A binder for this site on the mitochondrial 3-hydroxyisobutyryl-CoA hydrolase of Rotaria sordida faced a surface of mixed chemistry. Aliphatic and aromatic side chains lay among charged and polar ones, mostly on helices. Covering a nonpolar group is generally favorable, whereas stripping water from a charged neighbor is costly unless it gains a new partner.

The target sequence was: MRKCTKIKSQSSFSLQEYLPLINQIFSIDTKNVETIFEELKSNGSQFASKQLSILQKMSPTSLKITLEQLKRGKKFDLKECLKMEYYIIQHRVKTYDFFEGVRAMVIDKDNKPQWQPSQLEDISNEEIANYFSKLSSDKELQL

The starting design, a minibinder of 65 residues, was: MTREEAEEILDEYIELMKEFAKVGEDASEEEALDYYNEFAKYDEVFQLGPFSELMFMTWRKIKNS

Here is the predicted structure of the unmutated complex.
């Protein structure tokens, strides 16, 4: 039996101060990932700089999935958002970038993942949409 | 990583989702922020973006409706 979620952060991080920025950057339906990067750079705050650093290390596919997730989630209640995440994870754990991320960060610990595709331009909207498809078994997450 | 190790990490994440679903409508803002921080620990593992922000924003939408 392992302990997995008992440790709280040492200080509460106040998202309230940054919620206007989060809402601005992640709630506009016409944005793409490149626009979000430019807005984070323009903001210059410590929070925006940290988010930009995190995002720049992530899989380009994951960035596009996340933006689509936010766009769809604006219309969803909590349980619908959790079901959407479940479908995304089920598709994601079968992909090259999931295993490469685990290889680079957990197994080899070189922190130098080689993402495929490596460029945002190489990822089609259809490819992203497939991550949101229900599974063939139609197995629902029980909430 | 082995398939078994990946399944354990996925199971941990799914249990966190179930926990949040049970208390989400009744959670205080402080509790919801705690869940946001817990979800954020998995962002690098699953190679997902700011999913935890989506969950927190959804929770706030429900509380304010």
């Amino acid at each position: 039996m392992r302990k997995c979620t008992k440790i709280k952060s040492q200080s509460s991080f106040s998202l309230q101060e940054y919620l206007p920025l989060i809402n601005q950057i992640f709630s506009i339906d016409t944005k793409n990932v490149e626009t979000i990067f430019e807005e984070l750079k323009s903001n210059g705050s410590q929070f925006a700089s940290k988010q930009l650093s995190i995002l720049q290390k992530m899989s380009p596919t994951s960035l596009k999935i996340t933006l689509e997730q936010l766009k769809r989630g604006k219309k969803f209640d909590l349980k619908e958002c959790l079901k959407m995440e479940y479908y995304i994870i089920q598709h994601r754990v079968k992909t090259y970038d999931f295993f490469e991320g685990v290889r680079a960060m957990v197994i080899d610990k070189d922190n130098k993942p080689q993402w495929q595709p490596s460029q945002l331009e190489d990822i089609s909207n259809e490819e992203i949409a497939n991550y949101f498809s229900k599974l063939s078994s139609d197995k629902e997450l029980q909430l | 990583m082995t398939r078994e190790e990946a399944e354990e990490i996925l199971d941990e994440y799914i249990e966190l989702m179930k926990e949040f679903a049970k208390v989400g409508e009744d959670a205080s803002e402080e509790e919801a922020l705690d869940y946001y921080n817990e979800f954020a620990k998995y962002d690098e593992v699953f190679q997902l973006g700011p999913f935890s922000e989506l969950m927190f924003m959804t929770w706030r939408k429900i509380k304010n409706s």

All structures and outcomes here were computed rather than measured, and real binding may differ. Each mutant was built from, and compared with, the best design so far, called the working design.

The first mutant, Q47F+G49A, made the loop between binder helices 2 and 3 more hydrophobic. The original residues had no assignable contacts, because the starting design could not be placed reliably on the target. Predicted binding was essentially unchanged. F47 lay against target G101, M105 and W115 and made a backbone hydrogen bond to S62, while A49 met target T66. These plausible contacts brought no net benefit, and the starting design was retained.

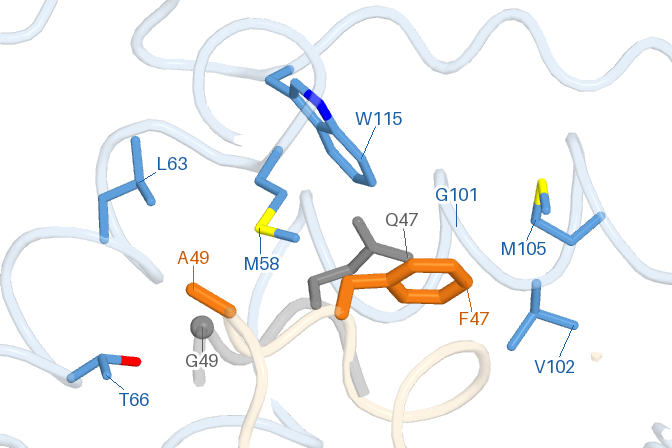
Q47F+G49A is shown near target T66, G101, M105 and W115, with old side chains in gray, new ones in orange and target residues in blue. Only one of the repeated predictions is pictured each time, with dashes for its possible hydrogen bonds; the text goes by what most predictions agree on, which may be fewer bonds.

I14V+M17L+V45L exchanged three hydrophobic residues in binder helices 1 and 2, again with no earlier contacts to consult. This mutant was predicted to bind better and became the working design. V14 and L17 both rested on target Y86, while L45 only grazed target F98, V102 and V106. The reshaped aliphatic surface may have fitted the tyrosine ring more closely, although no single substitution could be credited.

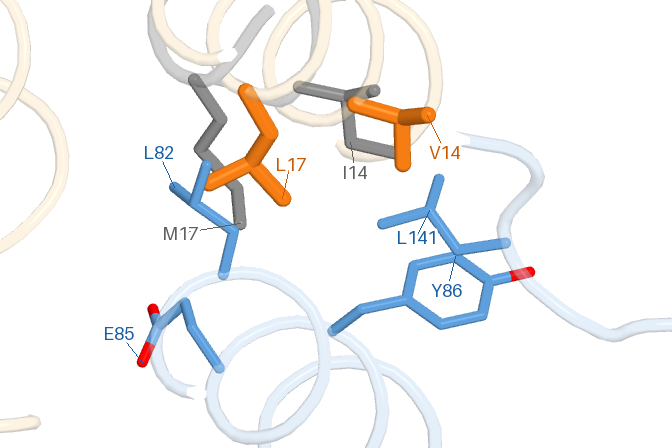
I14V+M17L is shown beside target L82, E85, Y86 and L141.

F20H+F46H replaced two phenyl rings with imidazoles. F20, in helix 1, had covered target L78 and L82, and F46, in helix 2, had sat against target I89, V93 and F98. Predicted binding was greatly reduced, and the binder no longer had a reliable position. Both target patches were nonpolar, so the smaller, more polar histidine probably suited one or both poorly.

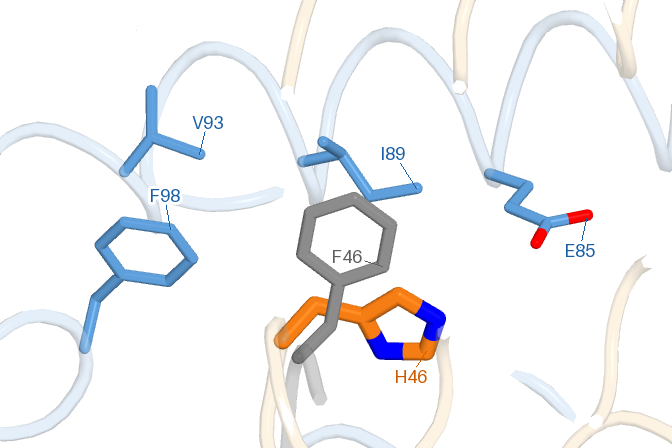
F46H is shown with target E85, I89, V93 and F98.

In F20L+E25W, the ring on target L78 and L82 became a leucine, and a loop glutamate that had brushed L78 became a tryptophan. The mutant was expected to be a weaker binder, and its contacts could not be assigned. Hydrophobicity alone seemed insufficient: leucine may have covered the patch less fully, or tryptophan may have crowded its edge.

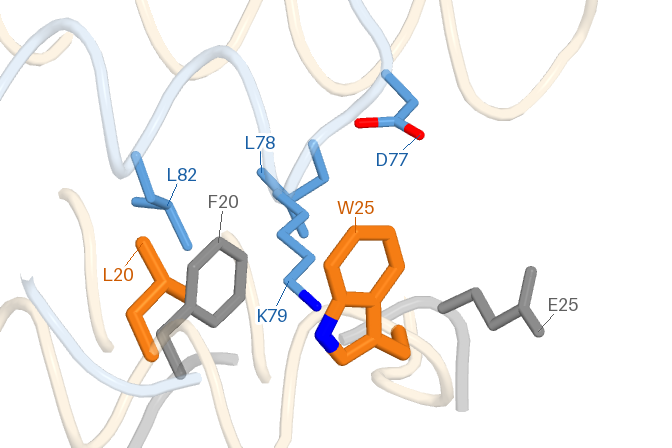
F20L+E25W is shown near target D77, L78, K79 and L82.

Q47K+F51L altered the loop before helix 3 and the start of that helix. Q47 had lain against target G101 and W115, with a backbone hydrogen bond to S62, and F51 had leaned on target E85. The mutant scored below the working design and gave no dependable pose. A new positive charge near target R92 and the loss of the flat ring at binder position 51 were both possible causes.

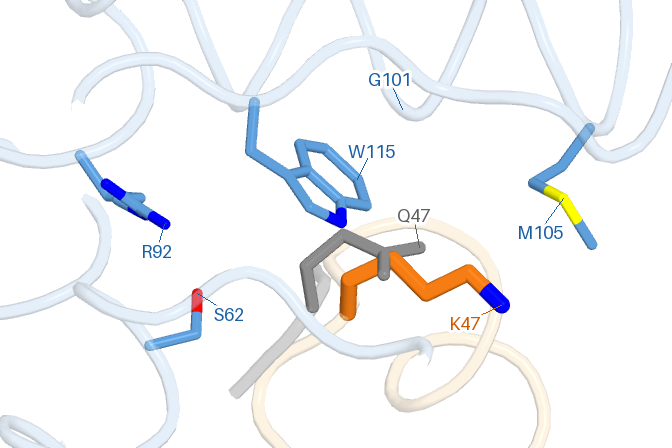
Q47K is shown among target S62, R92, G101, M105 and W115.

L16H+E19M changed two helix 1 residues that had no consistent contact with the target. It was predicted to bind worse, and its placement became uncertain. Interface contacts did not explain this, though replacing a leucine with histidine might have disturbed the binder's own fold.

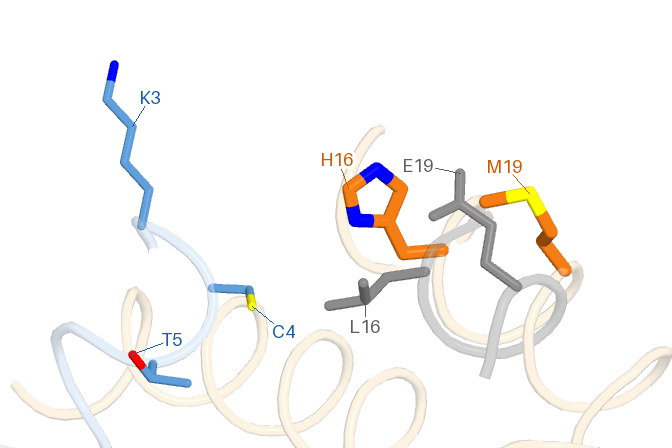
L16H+E19M is shown with target K3, C4 and T5.

F51H+K61V replaced the ring on target E85 and a helix 3 lysine that had hydrogen-bonded to the backbone of target K74. Predicted binding stayed about level, so the working design stood. In a shifted pose, H51 formed hydrogen bonds to target T66, Q69 and E85, while V61 found no lasting partner. Binder M55 moved from target C81 and L82 to Q69 and L70, and binder L48 left target I88. The new polar bonds may have roughly repaid the lost contacts.

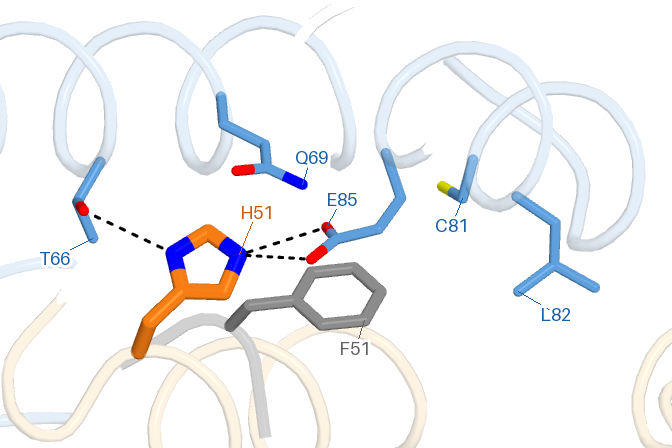
F51H is shown with target T66, Q69, C81, L82 and E85.

F51L+R60M paired a leucine in place of the ring on target E85 with a change to a helix 3 arginine that had skimmed target Q16. Predicted binding was reduced, with no well-defined complex. Both mutants containing L51 had now lost ground, which cast suspicion on that leucine, although it was never tested alone.

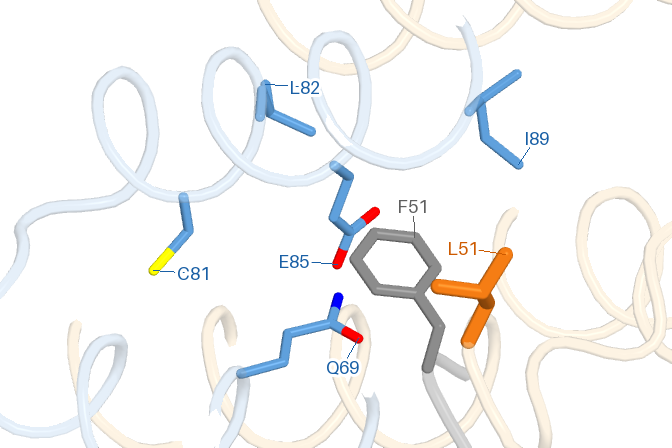
F51L is shown beside target Q69, C81, L82, E85 and I89.

E31Y+K61L removed a helix 2 glutamate with no regular target partner and the lysine bonded to the backbone of target K74. The mutant scored below the working design and could not be positioned with confidence. Leucine cannot supply that hydrogen bond, but neither could valine in the tolerated F51H+K61V. Either H51 had compensated there, or something else, such as Y31, was costly here.

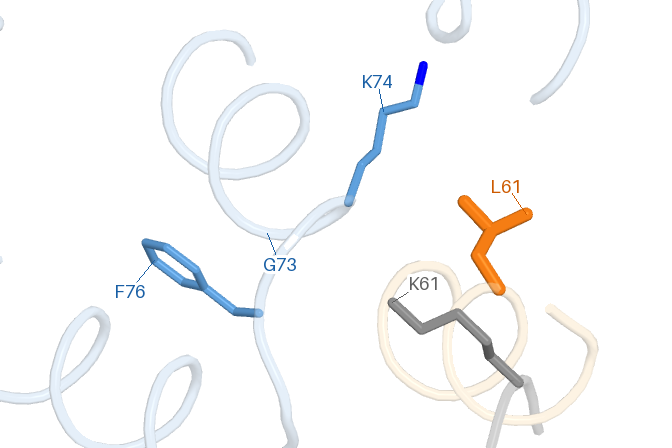
K61L is shown next to target G73, K74 and F76.

E53D+M55L shortened two helix 3 side chains. E53 had touched target L15, and M55 had nestled among target L78, C81 and L82. The mutant was expected to be a stronger binder, and both substitutions were carried forward. D53 stayed on target L15, whereas L55 made only glancing contact with target E85, so the contacts did not account for the gain.

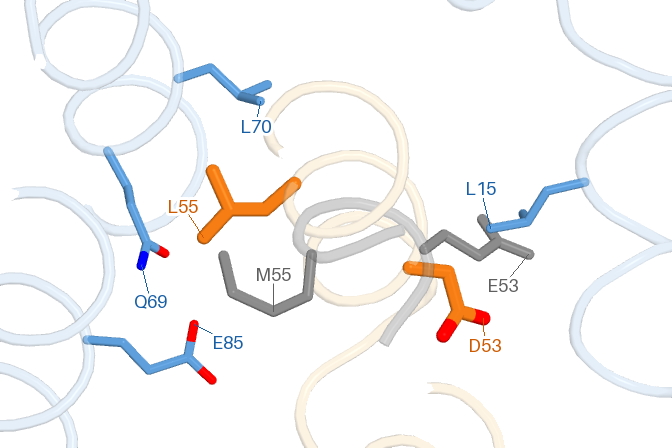
E53D+M55L is shown in superposition, near target L15, Q69, L70 and E85.

L33E+P50G changed a helix 2 leucine that had rested on target F13 and a proline, early in helix 3, with no persistent target contact. Predicted binding was greatly improved, and this became the working design. E33 only brushed target F13, and G50 lightly touched target T66, Q69 and L70. The binder shifted, however, bringing its L17 onto target L82 and its L48 onto target S62. Removing the rigid proline ring may have let it settle more closely, but the new glutamate could also have contributed.

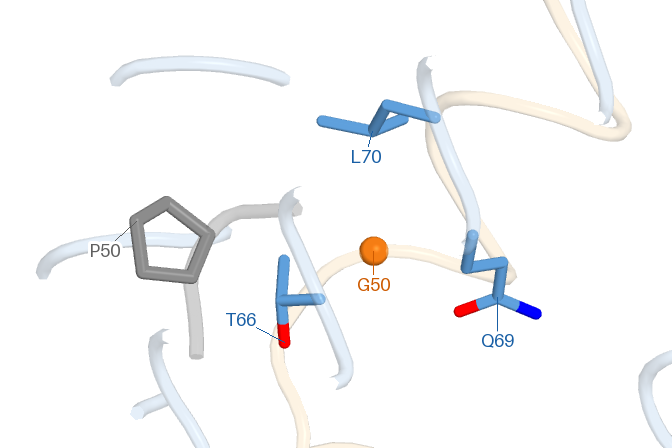
P50G is shown in superposition, beside target T66, Q69 and L70.

L10A+E25T trimmed a helix 1 leucine that had spanned target I89, Q90 and V93 and replaced the loop glutamate at the edge of target L78. Predicted binding was about the same, and neither substitution was kept. A10 reached only target V93, T25 still grazed target L78, and binder W59 gained contact with that leucine. Either the full reach of L10 was dispensable or the added packing offset its loss.

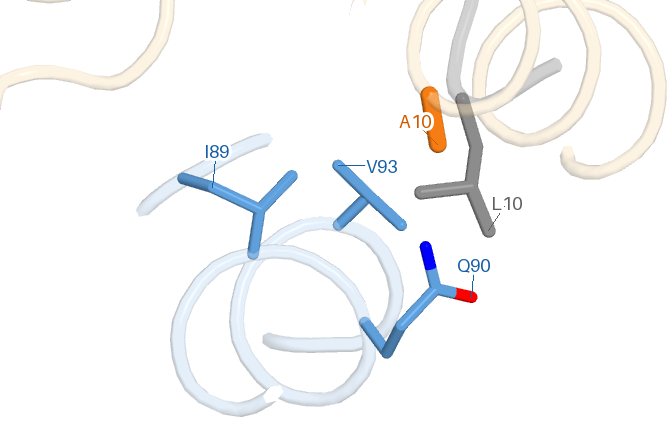
L10A is shown against target I89, Q90 and V93.

D43T+F51Y removed a helix 2 negative charge lying close to that of target E85, and added a hydroxyl to the ring that now contacted target C81, L82 and E85. The mutant was predicted to bind far worse, and no reliable pose emerged. Any relief of repulsion was apparently outweighed. The hydroxyl may have lacked room, or the β-branched threonine may have unsettled its helix.

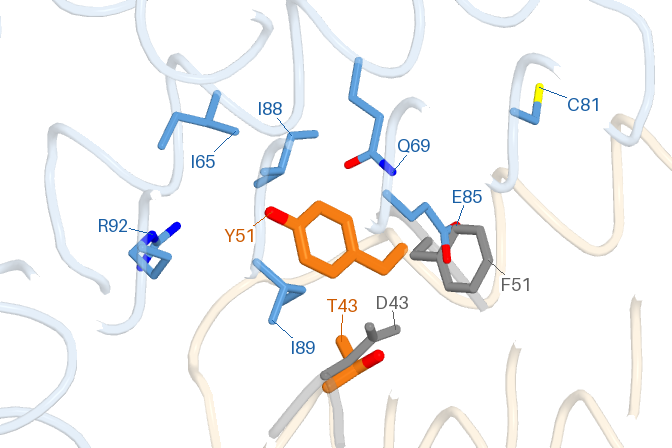
D43T+F51Y is shown among target I65, Q69, C81, E85 and R92.

G49Y+F51K replaced the loop glycine, whose backbone had hydrogen-bonded to target T66, and the same ring on target C81, L82 and E85. It scored level with the working design and was not adopted. K51 formed a salt bridge with target E85, and Y49 met target M58. As the pose shifted, binder L48 traded target S62 for I88, binder L54 and L55 gained target L70 and L82 respectively, and binder Y13 and D43 drew away from E85. Charge pairing and repacking plausibly made up for the missing ring.

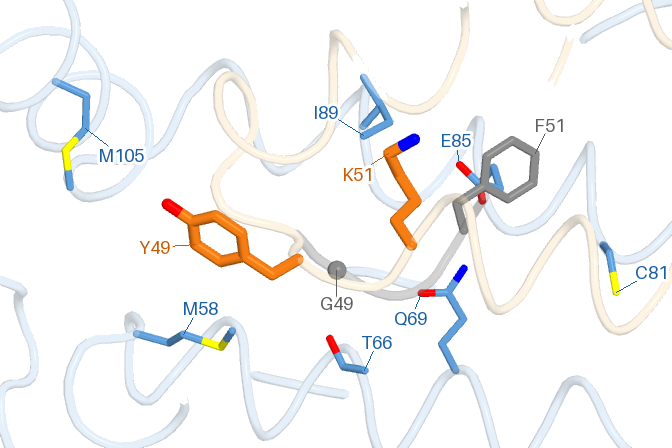
G49Y+F51K is shown with target M58, T66, C81 and E85.

L54S+R60T put two small hydroxyl-bearing residues into helix 3. L54 had fitted against target Q69, G73 and C81, while R60 had just reached target F13 and Q16. Predicted binding fell sharply, leaving the binder without a defined position. A glycine such as G73 leaves a hollow on a helix that leucine can fill and serine cannot, so L54S seemed the likelier cause, though R60 had also been replaced in an earlier weaker mutant.

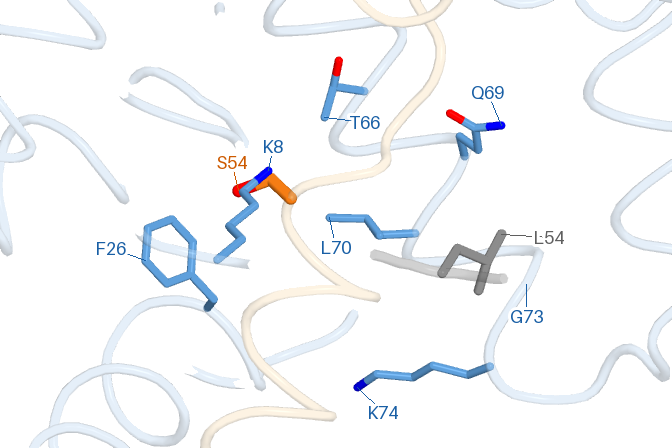
L54S is shown in superposition, near target Q69, L70, G73 and K74.

D43I+G49Q changed the aspartate near target E85 and the glycine bonded to target T66. The mutant was expected to be a much weaker binder, and its interface could not be resolved. Because position 49 had accepted tyrosine in another pairing, suspicion fell on position 43, where two β-branched replacements had now accompanied large losses. The contacts did not reveal why an aspartate would be preferred there.

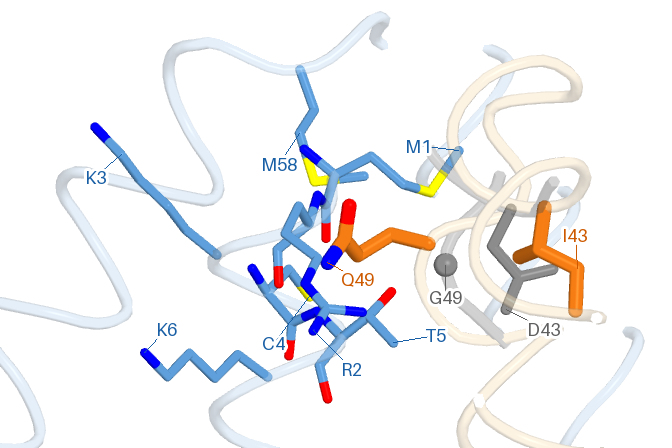
D43I+G49Q is shown in superposition, with target M1 through K6 and M58.

K18R+D53E preserved both charges. K18, in helix 1, had lain along target L141, and D53 by now had no stable target contact. The mutant was predicted to bind worse. R18 remained on target L141 and E53 grazed target L15, but binder L17 lost its contact with target L82. Even conservative substitutions may thus have loosened packing elsewhere.

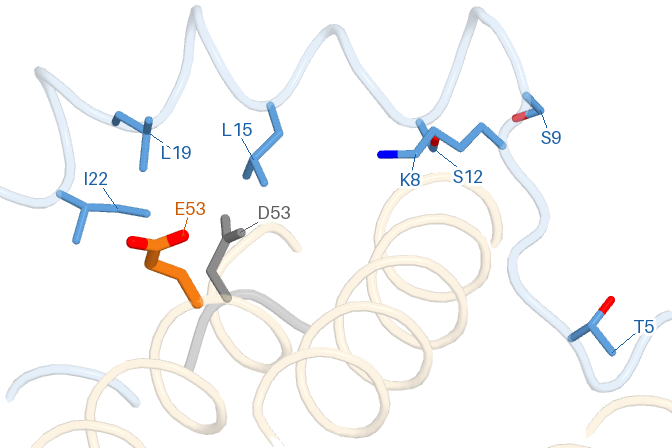
D53E is shown near target K8, S12, L15 and L19.

R3E+Y36F reversed a charge in helix 1 and removed a hydroxyl in helix 2, at positions that had not consistently touched the target. Predicted binding was improved, and both substitutions were kept. E3 made marginal contact with target F99 and F36 still had no steady partner, but the pose shifted and binder W59 came to rest on target L78. The benefit was probably indirect, perhaps through the binder's internal packing or charge distribution.

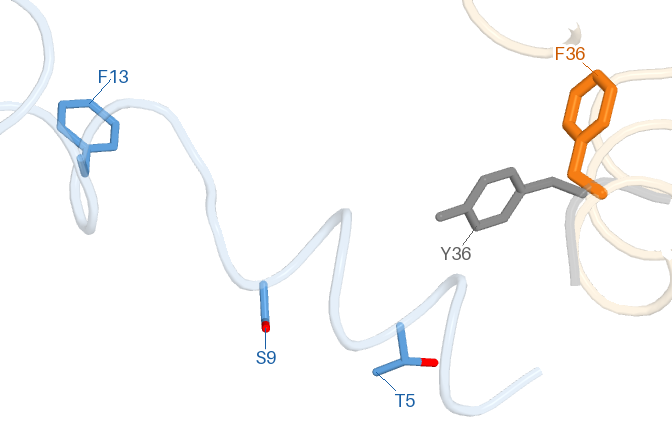
Y36F is shown with target T5, S9 and F13.

This last mutant was the best design overall. It carried R3E+I14V+M17L+L33E+Y36F+V45L+P50G+E53D+M55L, had a confidently modelled interface, and was predicted to bind far better than the starting design.

Its sequence was: MTEEEAEEILDEYVELLKEFAKVGEDASEEEAEDYFNEFAKYDELFQLGGFSDLLFMTWRKIKNS

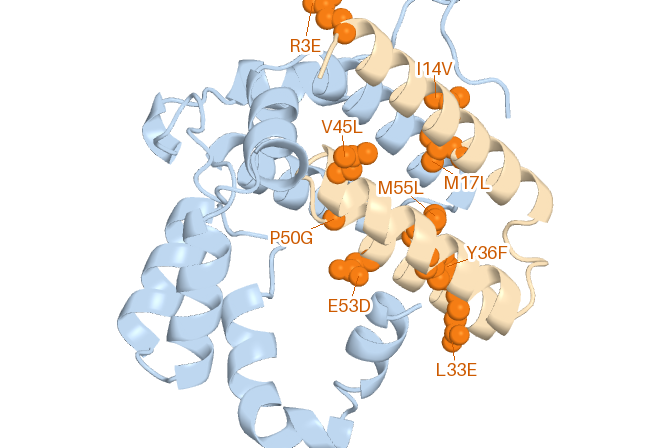
The whole final complex is shown with the target in pale blue, the binder in pale orange and side chains that differ from the start as orange spheres.

Taken together, the predictions favored broad nonpolar coverage of the target from L78 to F99. Binder F20, L55, T58, W59 and I62 gathered around target L78, the aliphatic V14 and L17 covered target Y86, and L10 and F46 shared target I89 and V93. Phenylalanine was favored at binder positions 20 and 46, as was leucine at 54 against target G73, whereas position 10 tolerated alanine in the pairing tried. Polar contacts completed the final model: binder Y13 hydrogen-bonded to target E85, binder E33 formed a salt bridge with target K8, and binder K61 reached the backbone of target K74. Binder F46, Q47 and G49 added backbone hydrogen bonds to target S62, T66 and R92, and the largest gain came when glycine replaced the adjoining P50, together with L33E.

Opposite target E85, the predictions accepted phenylalanine at binder position 51, or, in shifted poses, a histidine or lysine able to bond to the carboxylate. They disfavored mutants with leucine or tyrosine there, with smaller polar residues at positions 20, 46 and 54, or with a β-branched residue in place of D43, despite its apparent charge conflict. Because every substitution was tested alongside at least one other, these preferences remained inferences about individual positions.